User: The target is a LysM domain-containing protein from Actinomycetes.

Target sequence: MRTKDGHTVGEGDHVWAVNGTGPYLIADAGHAGGLVYLQLIGSDTDGLFFAPGDLAFYICKNRPAGY

Starting nanobody, numbered sequentially: QVQLVESGGGLVQAGGSLRLSCAVSGRTSSINLYGWFRQAPGKEREFVAGILKLVDETYVADSAKGRFTISRDNAKNSVYLQMDSLKPEDTALYYCAAARYFSLAEYSRPSLYDYWGQGTQVTVSS

This is the structural model for those sequences.
Amino acid sequence: MRTKDGHTVGEGDHVWAVNGTGPYLIADAGHAGGLVYLQLIGSDTDGLFFAPGDLAFYICKNRPAGY
Amino acid sequence: QVQLVESGGGLVQAGGSLRLSCAVSGRTSSINLYGWFRQAPGKEREFVAGILKLVDETYVADSAKGRFTISRDNAKNSVYLQMDSLKPEDTALYYCAAARYFSLAEYSRPSLYDYWGQGTQVTVSS
């Protein structure tokens, strides 16, 4: 998928939310109907789930400036 | 399991303001979207406002745009609906709801939401 800062990312990549939170791991939920989710790195909490294609609007490869 | 408890409803005159609160408890780490819905007698449940947890992006129905503001306080596990310039047609039972996943196409649909509160009544007198 294409990030807001112009990078191609997929499962296994580390990304940041457009508001500067993160870092997150991109993972495929697989058995959850092909949903894509973000897992906060260093956390044992549940991931945040997105419908296919919608996640790309909210992530950057590099941490956004000013956060 | 996630539990949602609304509060802050009541009787208010037209032009007035209310702030609704939704206390969220349980397995909240799994929630990505919060929403406020309302239902007047004899009508279907309608979307009022929503907030995407990841980035706090907000969505407001056209009927409430410019008058209602959704927000949340992550430290308090709470979601709020600030309602200003209230009108008699805003009279309804207001529900807080939560969904495990976010969809740009579906965020306004009740069927997307997995957890619901019992509602708080808002009555706006003329």

Advisor: All structures and binding effects here are computed predictions, not measurements.

User: Is L54F/A105S something I'd regret ordering, binding-wise?

Advisor: No, predicted binding improves, and this becomes the incumbent. In CDR2, binder L54 sits among target A17, Y24, L38, L48 and F50. Phenylalanine keeps these neighbours and also reaches target L55, Y58 and I59, though a backbone hydrogen bond to N19 disappears. Binder position 105 makes no steady contact either way. Better filling of this hydrophobic pocket probably explains the gain, but neither mutation is tested alone.

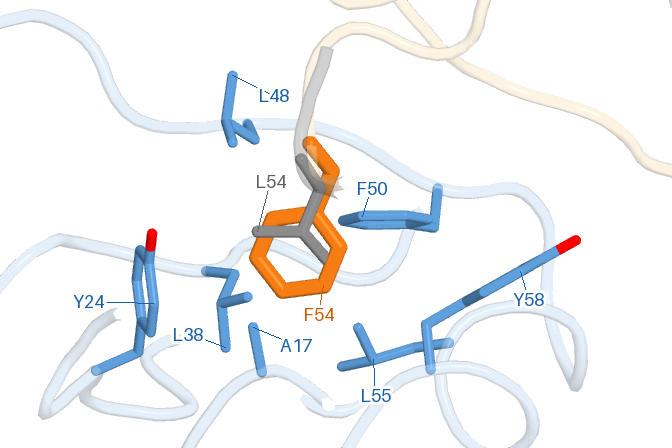
L54F among target A17, Y24, L38, L48, F50, L55 and Y58, with the old side chain gray, the new orange and the target blue. The close-ups each come from a single predicted structure, whose polar contacts are dashed; a bond that most other predictions lack is treated as absent in the text.

User: Give a verdict on F54Y/Y101F: tighter, looser, or same binding?

Advisor: Much looser, as modelled, with no reliable pose. One mutation adds a hydroxyl in the pocket, where it may lack room or a partner. The other removes one from binder Y101 in CDR3, which lies against target L35, F49 and A51. Either could be responsible.

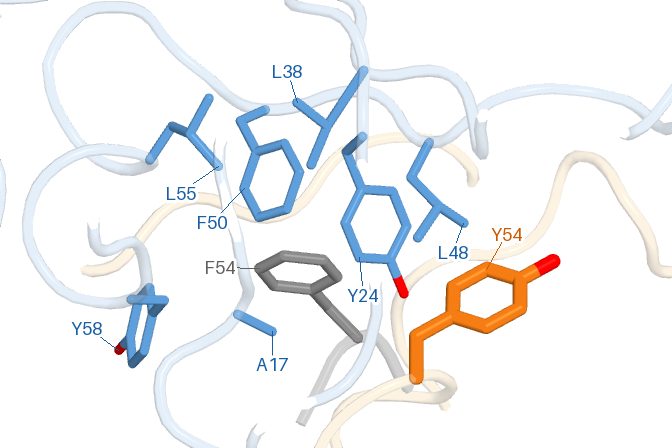
F54Y overlaid on the incumbent's pose, among target Y24, L38, L48 and F50.

User: Identify the impact of V55N/L104K on binding strength.

Advisor: Predicted strength falls sharply, and the placement becomes uncertain. Binder V55 rests against target N19 and Y58, while binder L104 touches target F57 and hydrogen-bonds through its backbone to target D54. Both nonpolar side chains turn polar, which may weaken packing, but their effects can't be separated.

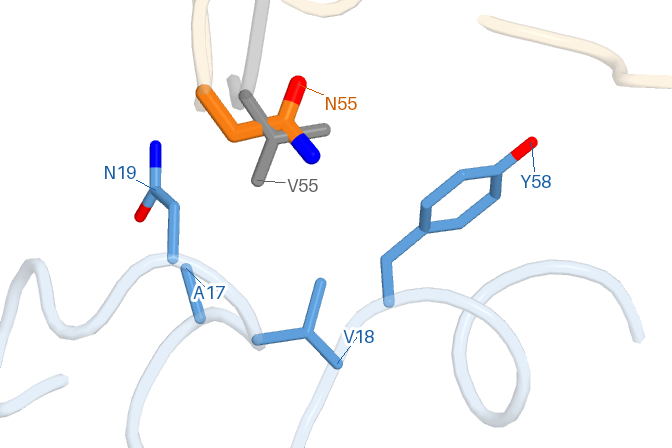
V55N beside target A17, V18, N19 and Y58.

User: Suppose N32F were present. Would the nanobody become a poorer binder?

Advisor: Yes, a far poorer one in the prediction, with no trustworthy pose. Binder N32 in CDR1 touches target L48 and hydrogen-bonds to the backbone of F49, in a strand. Phenylalanine offers no side-chain hydrogen bond and is probably too bulky here, despite the hydrophobic neighbours.

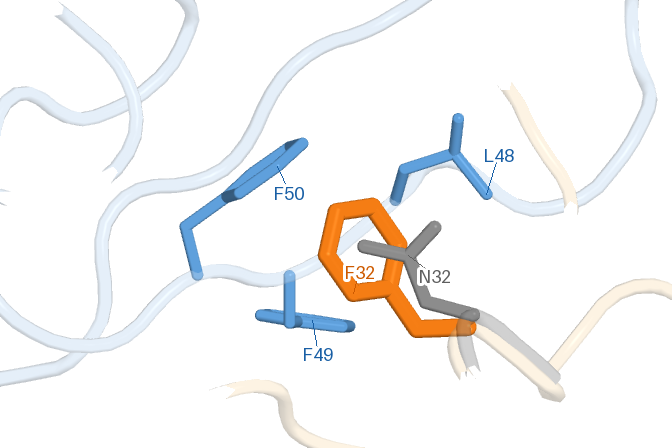
N32F overlaid on the incumbent's pose, beside target L48, F49 and F50.

User: Would I regret ordering R27H/F54W?

Advisor: Probably; predicted binding is much worse, and no convincing complex forms. Binder R27 in CDR1 makes a salt bridge with target D46, which a shorter, mostly neutral histidine is unlikely to keep. Tryptophan may also overfill the pocket around binder F54.

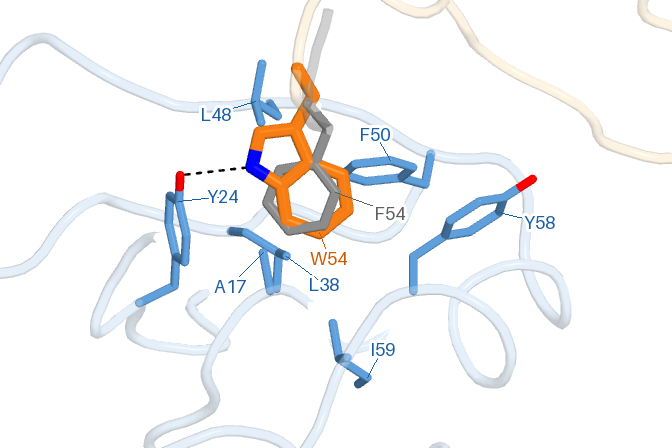
F54W among target A17, Y24, L38, L48, F50, Y58 and I59.

User: Tighter, looser or the same with S29N?

Advisor: About the same, as predicted, so the incumbent stays. Binder S29 in CDR1 hydrogen-bonds to target D46, whereas asparagine simply rests against it. That bond appears to contribute little.

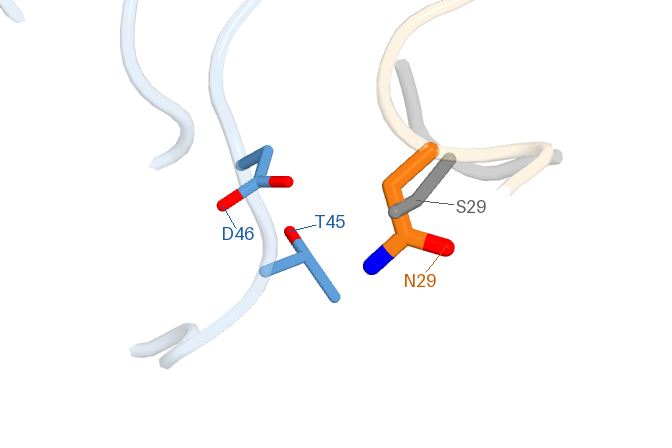
S29N beside target T45 and D46.

User: How does S29A affect binding strength?

Advisor: Computed strength is essentially unaffected, and the incumbent keeps serine. Alanine gives up the same hydrogen bond and only grazes target T45 through L48. With all three side chains performing alike, this position seems permissive.

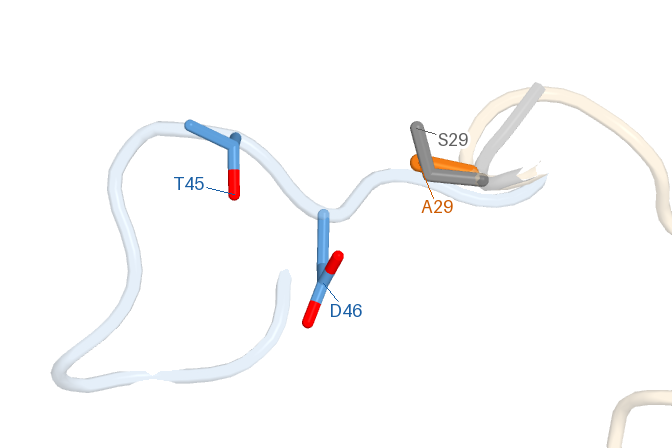
S29A beside target T45 and D46.

User: Would S30T/L52R make it a poorer binder?

Advisor: Yes, much poorer in the model, which finds no dependable pose. Binder S30 only brushes target D46, while binder L52 in CDR2 lies against target Y58. I suspect the charge introduced at that nonpolar contact, though threonine's extra methyl group could also matter.

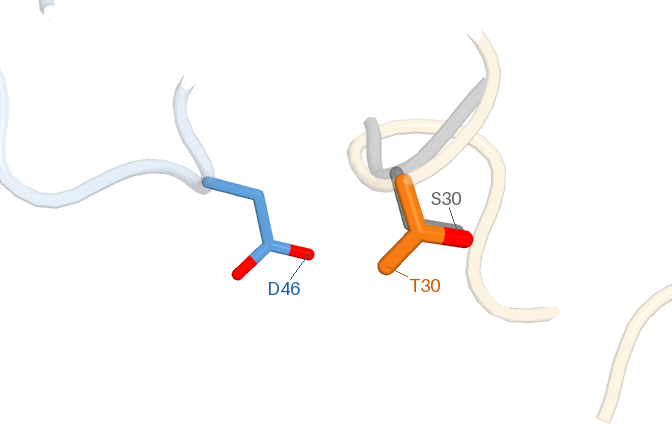
S30T overlaid on the incumbent's pose, beside target D46.

User: Is F54L/Y101N an order I'd regret?

Advisor: Probably; predicted binding drops steeply, leaving the pose unresolved. Leucine fills less of the pocket, and asparagine removes the ring lying on target L35, F49 and A51. The starting design docks with leucine at binder position 54, so losing the ring, or both changes together, likely causes the collapse.

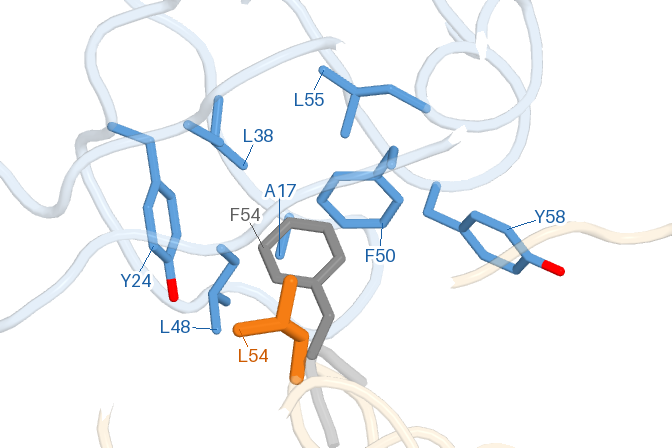
F54L overlaid on the incumbent's pose, among target Y24, L38, L48 and F50.

User: What's the verdict on L52I/Y59T?

Advisor: Far looser, by prediction, without a credible pose. Both binder residues meet target Y58, L52 by packing and Y59 by a hydrogen bond. Isoleucine branches nearer the backbone and threonine is much shorter, so the pair may disturb how CDR2 fits around that helix residue.

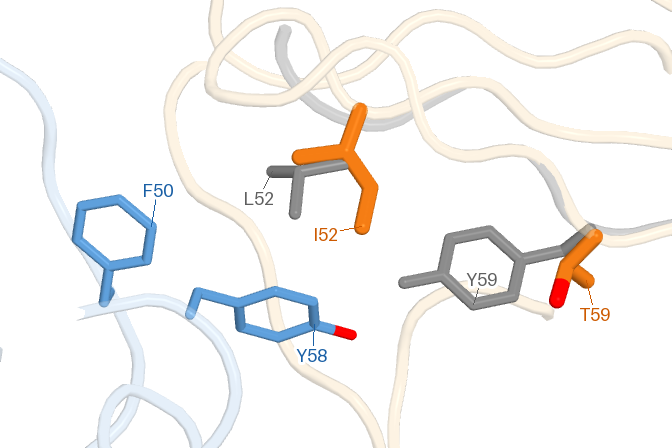
L52I/Y59T near target F50 and Y58.

User: Identify the impact of L104R.

Advisor: Predicted binding strength increases, making this the incumbent. Like leucine, the CDR3 arginine touches target F57 and makes a backbone hydrogen bond to target D54. It also lies against that aspartate and hydrogen-bonds to target Y58. A long chain with a polar tip seems to suit this partly aromatic, partly acidic helix. Positive charge alone is therefore unlikely to explain the V55N/L104K result.

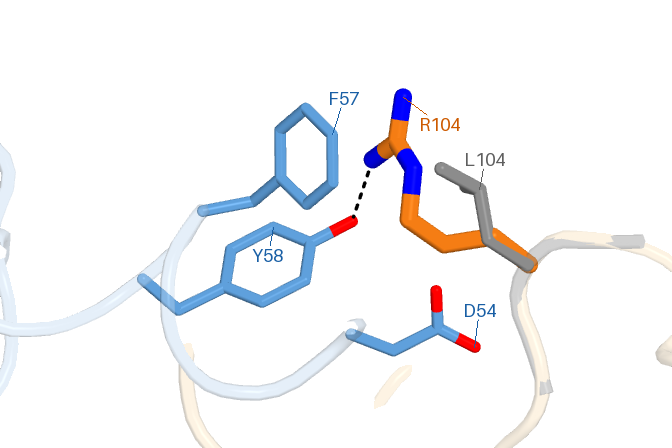
L104R beside target D54, F57 and Y58.

User: Suppose N32F/K53A were present. Would binding be poorer?

Advisor: Yes, far poorer as computed, with no settled pose. Binder K53 has no steady target contact to lose. N32F again removes the bond to the target F49 backbone, and its effect alone is enough to account for this.

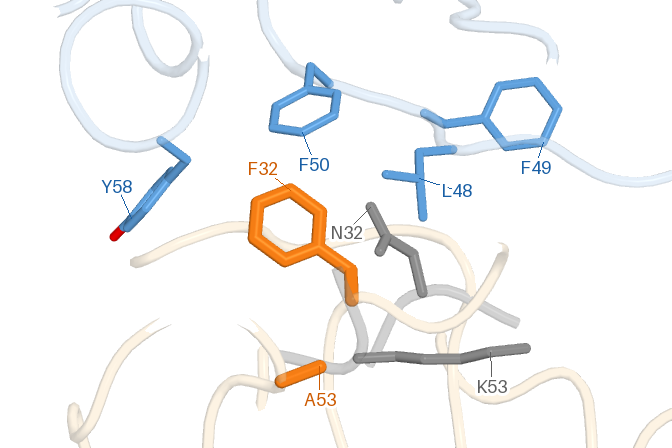
N32F/K53A near target L48, F49, F50 and Y58.

User: Would I regret E57D?

Advisor: Probably; predicted binding gets worse. Binder E57 in CDR2 both presses against target Y58 and hydrogen-bonds to it. Aspartate, one carbon shorter, hardly reaches it, and binder R27 and S30 also lose packing against target D46. Length seems to matter, since the charge is unchanged.

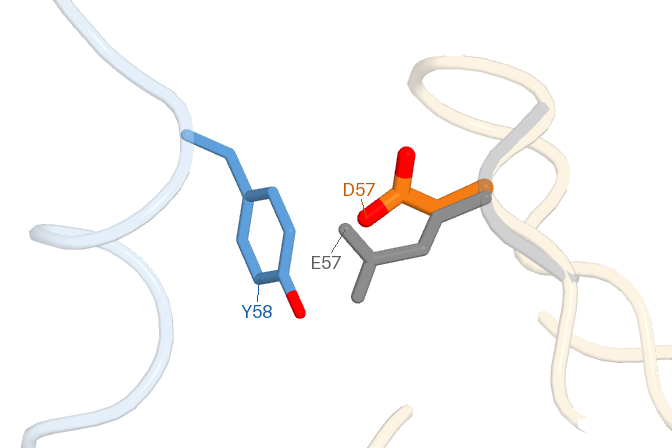
E57D beside target Y58.

User: Give a verdict on L52M/Y101W.

Advisor: Tighter in the prediction, and it becomes the incumbent. Methionine still contacts target Y58, and tryptophan still covers target L35, F49 and A51, while binder Y59 loses its hydrogen bond to target Y58. The contacts alone don't explain the gain. A broader ring or a more flexible chain may fit better, but neither is tested separately.

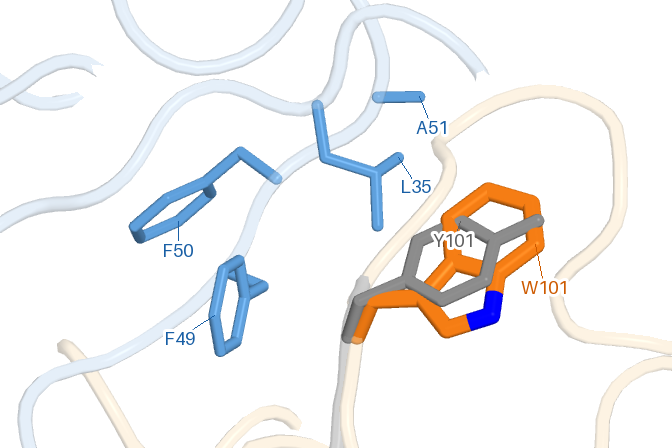
Y101W beside target L35, F49, F50 and A51.

User: What does F54A/W101Y do to binding strength?

Advisor: Predicted strength decreases greatly, and no pose is reliable. Tyrosine at binder position 101 is tolerated in earlier incumbents, so suspicion falls mainly on alanine, which would leave the hydrophobic pocket largely empty.

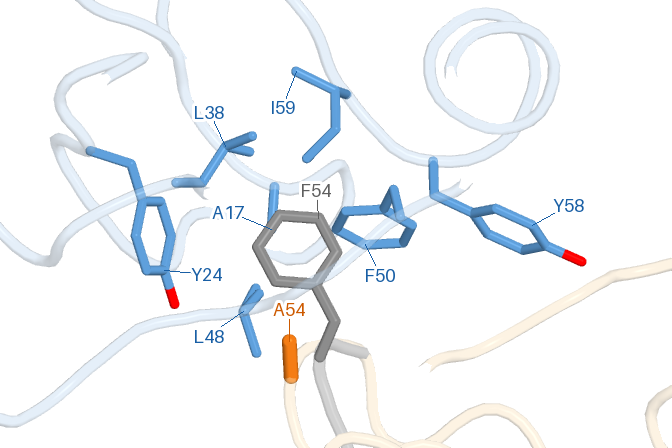
F54A among target A17, Y24, L38, L48, F50, Y58 and I59.

User: With N32F/M52L, would it be a poorer binder?

Advisor: Yes, a much poorer one as modelled, with uncertain placement. Binder position 52 returns to leucine, which contacts target Y58 in earlier incumbents. Losing the asparagine's bond to target F49 is the likelier cause.

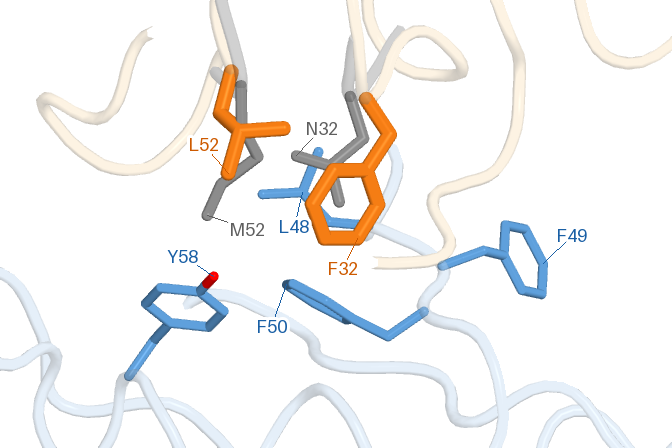
N32F/M52L overlaid on the incumbent's pose, near target L48, F49, F50 and Y58.

User: Would I regret ordering E57D on the current incumbent?

Advisor: Probably; predicted binding is far worse, and this time no believable pose remains. The shorter side chain presumably falls short of target Y58 again. With the bond from binder Y59 already gone, the one from E57 may matter more.

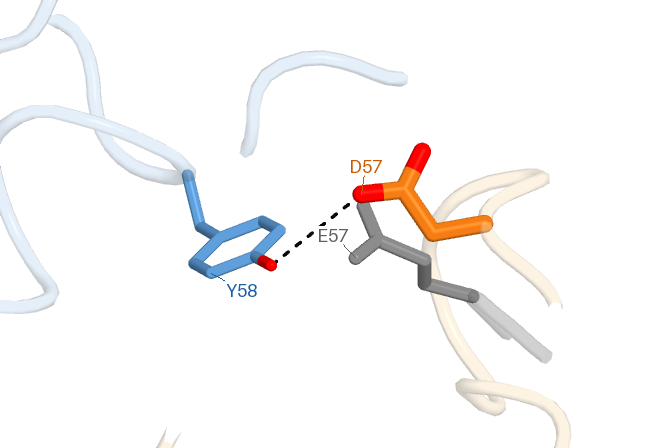
E57D near target Y58.

User: Tighter, looser or the same with N32F/W101Y?

Advisor: Much looser by prediction, with no clear pose. Both binder positions contact target F49, N32 by a hydrogen bond and W101 by packing. The smaller ring at 101 apparently can't offset phenylalanine at 32, which fares badly in every combination tried.

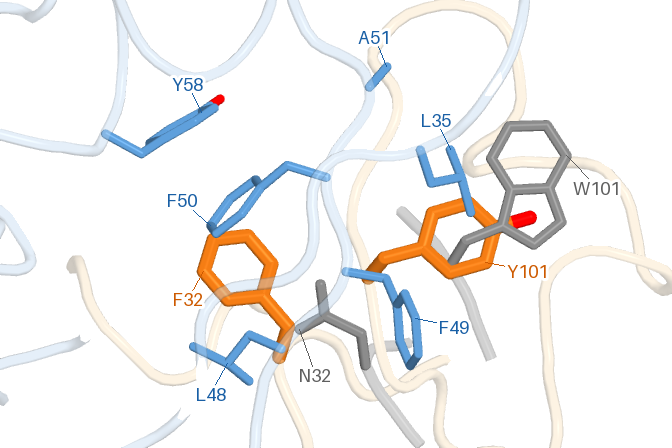
N32F/W101Y near target L35, L48, F49, F50, A51 and Y58.

User: Which design is best overall?

Advisor: The incumbent carrying L52M/L54F/Y101W/L104R/A105S. Its predicted binding is far better than the starting design's, though the modelled interface is only moderately confident.

Its sequence: QVQLVESGGGLVQAGGSLRLSCAVSGRTSSINLYGWFRQAPGKEREFVAGIMKFVDETYVADSAKGRFTISRDNAKNSVYLQMDSLKPEDTALYYCAAARWFSRSEYSRPSLYDYWGQGTQVTVSS

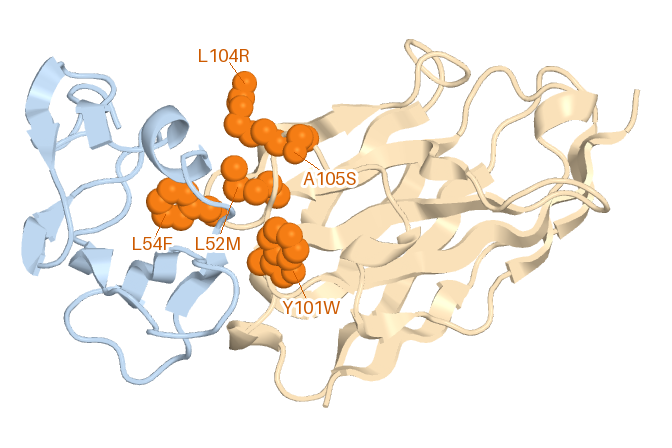
The final complex, with the target pale blue, the binder pale orange and the mutated side chains as orange spheres.

User: What does this target want from a binder?

Advisor: The predictions favor phenylalanine at binder position 54, filling the pocket lined by target Y24, L38, L48 and F50, and a large aromatic at 101, covering target L35, F49 and A51. They also favor hydrogen bonds to the target backbone, from binder N32 to F49 and from the backbone of binder F102 to F49 and A51, although F102 is never varied.

Around target Y58, they favor nonpolar packing from binder M52, V55 and F102, and side chains long enough to hydrogen-bond, as binder E57 and R104 do. Binder R27 pairs with target D46, while nearby position 29 tolerates serine, asparagine or alanine.

The clearest mutations to avoid are N32F and E57D. Replacing binder F54, putting asparagine at 55 or 101, or putting arginine at 52 also looks risky, though that evidence comes only from paired mutations.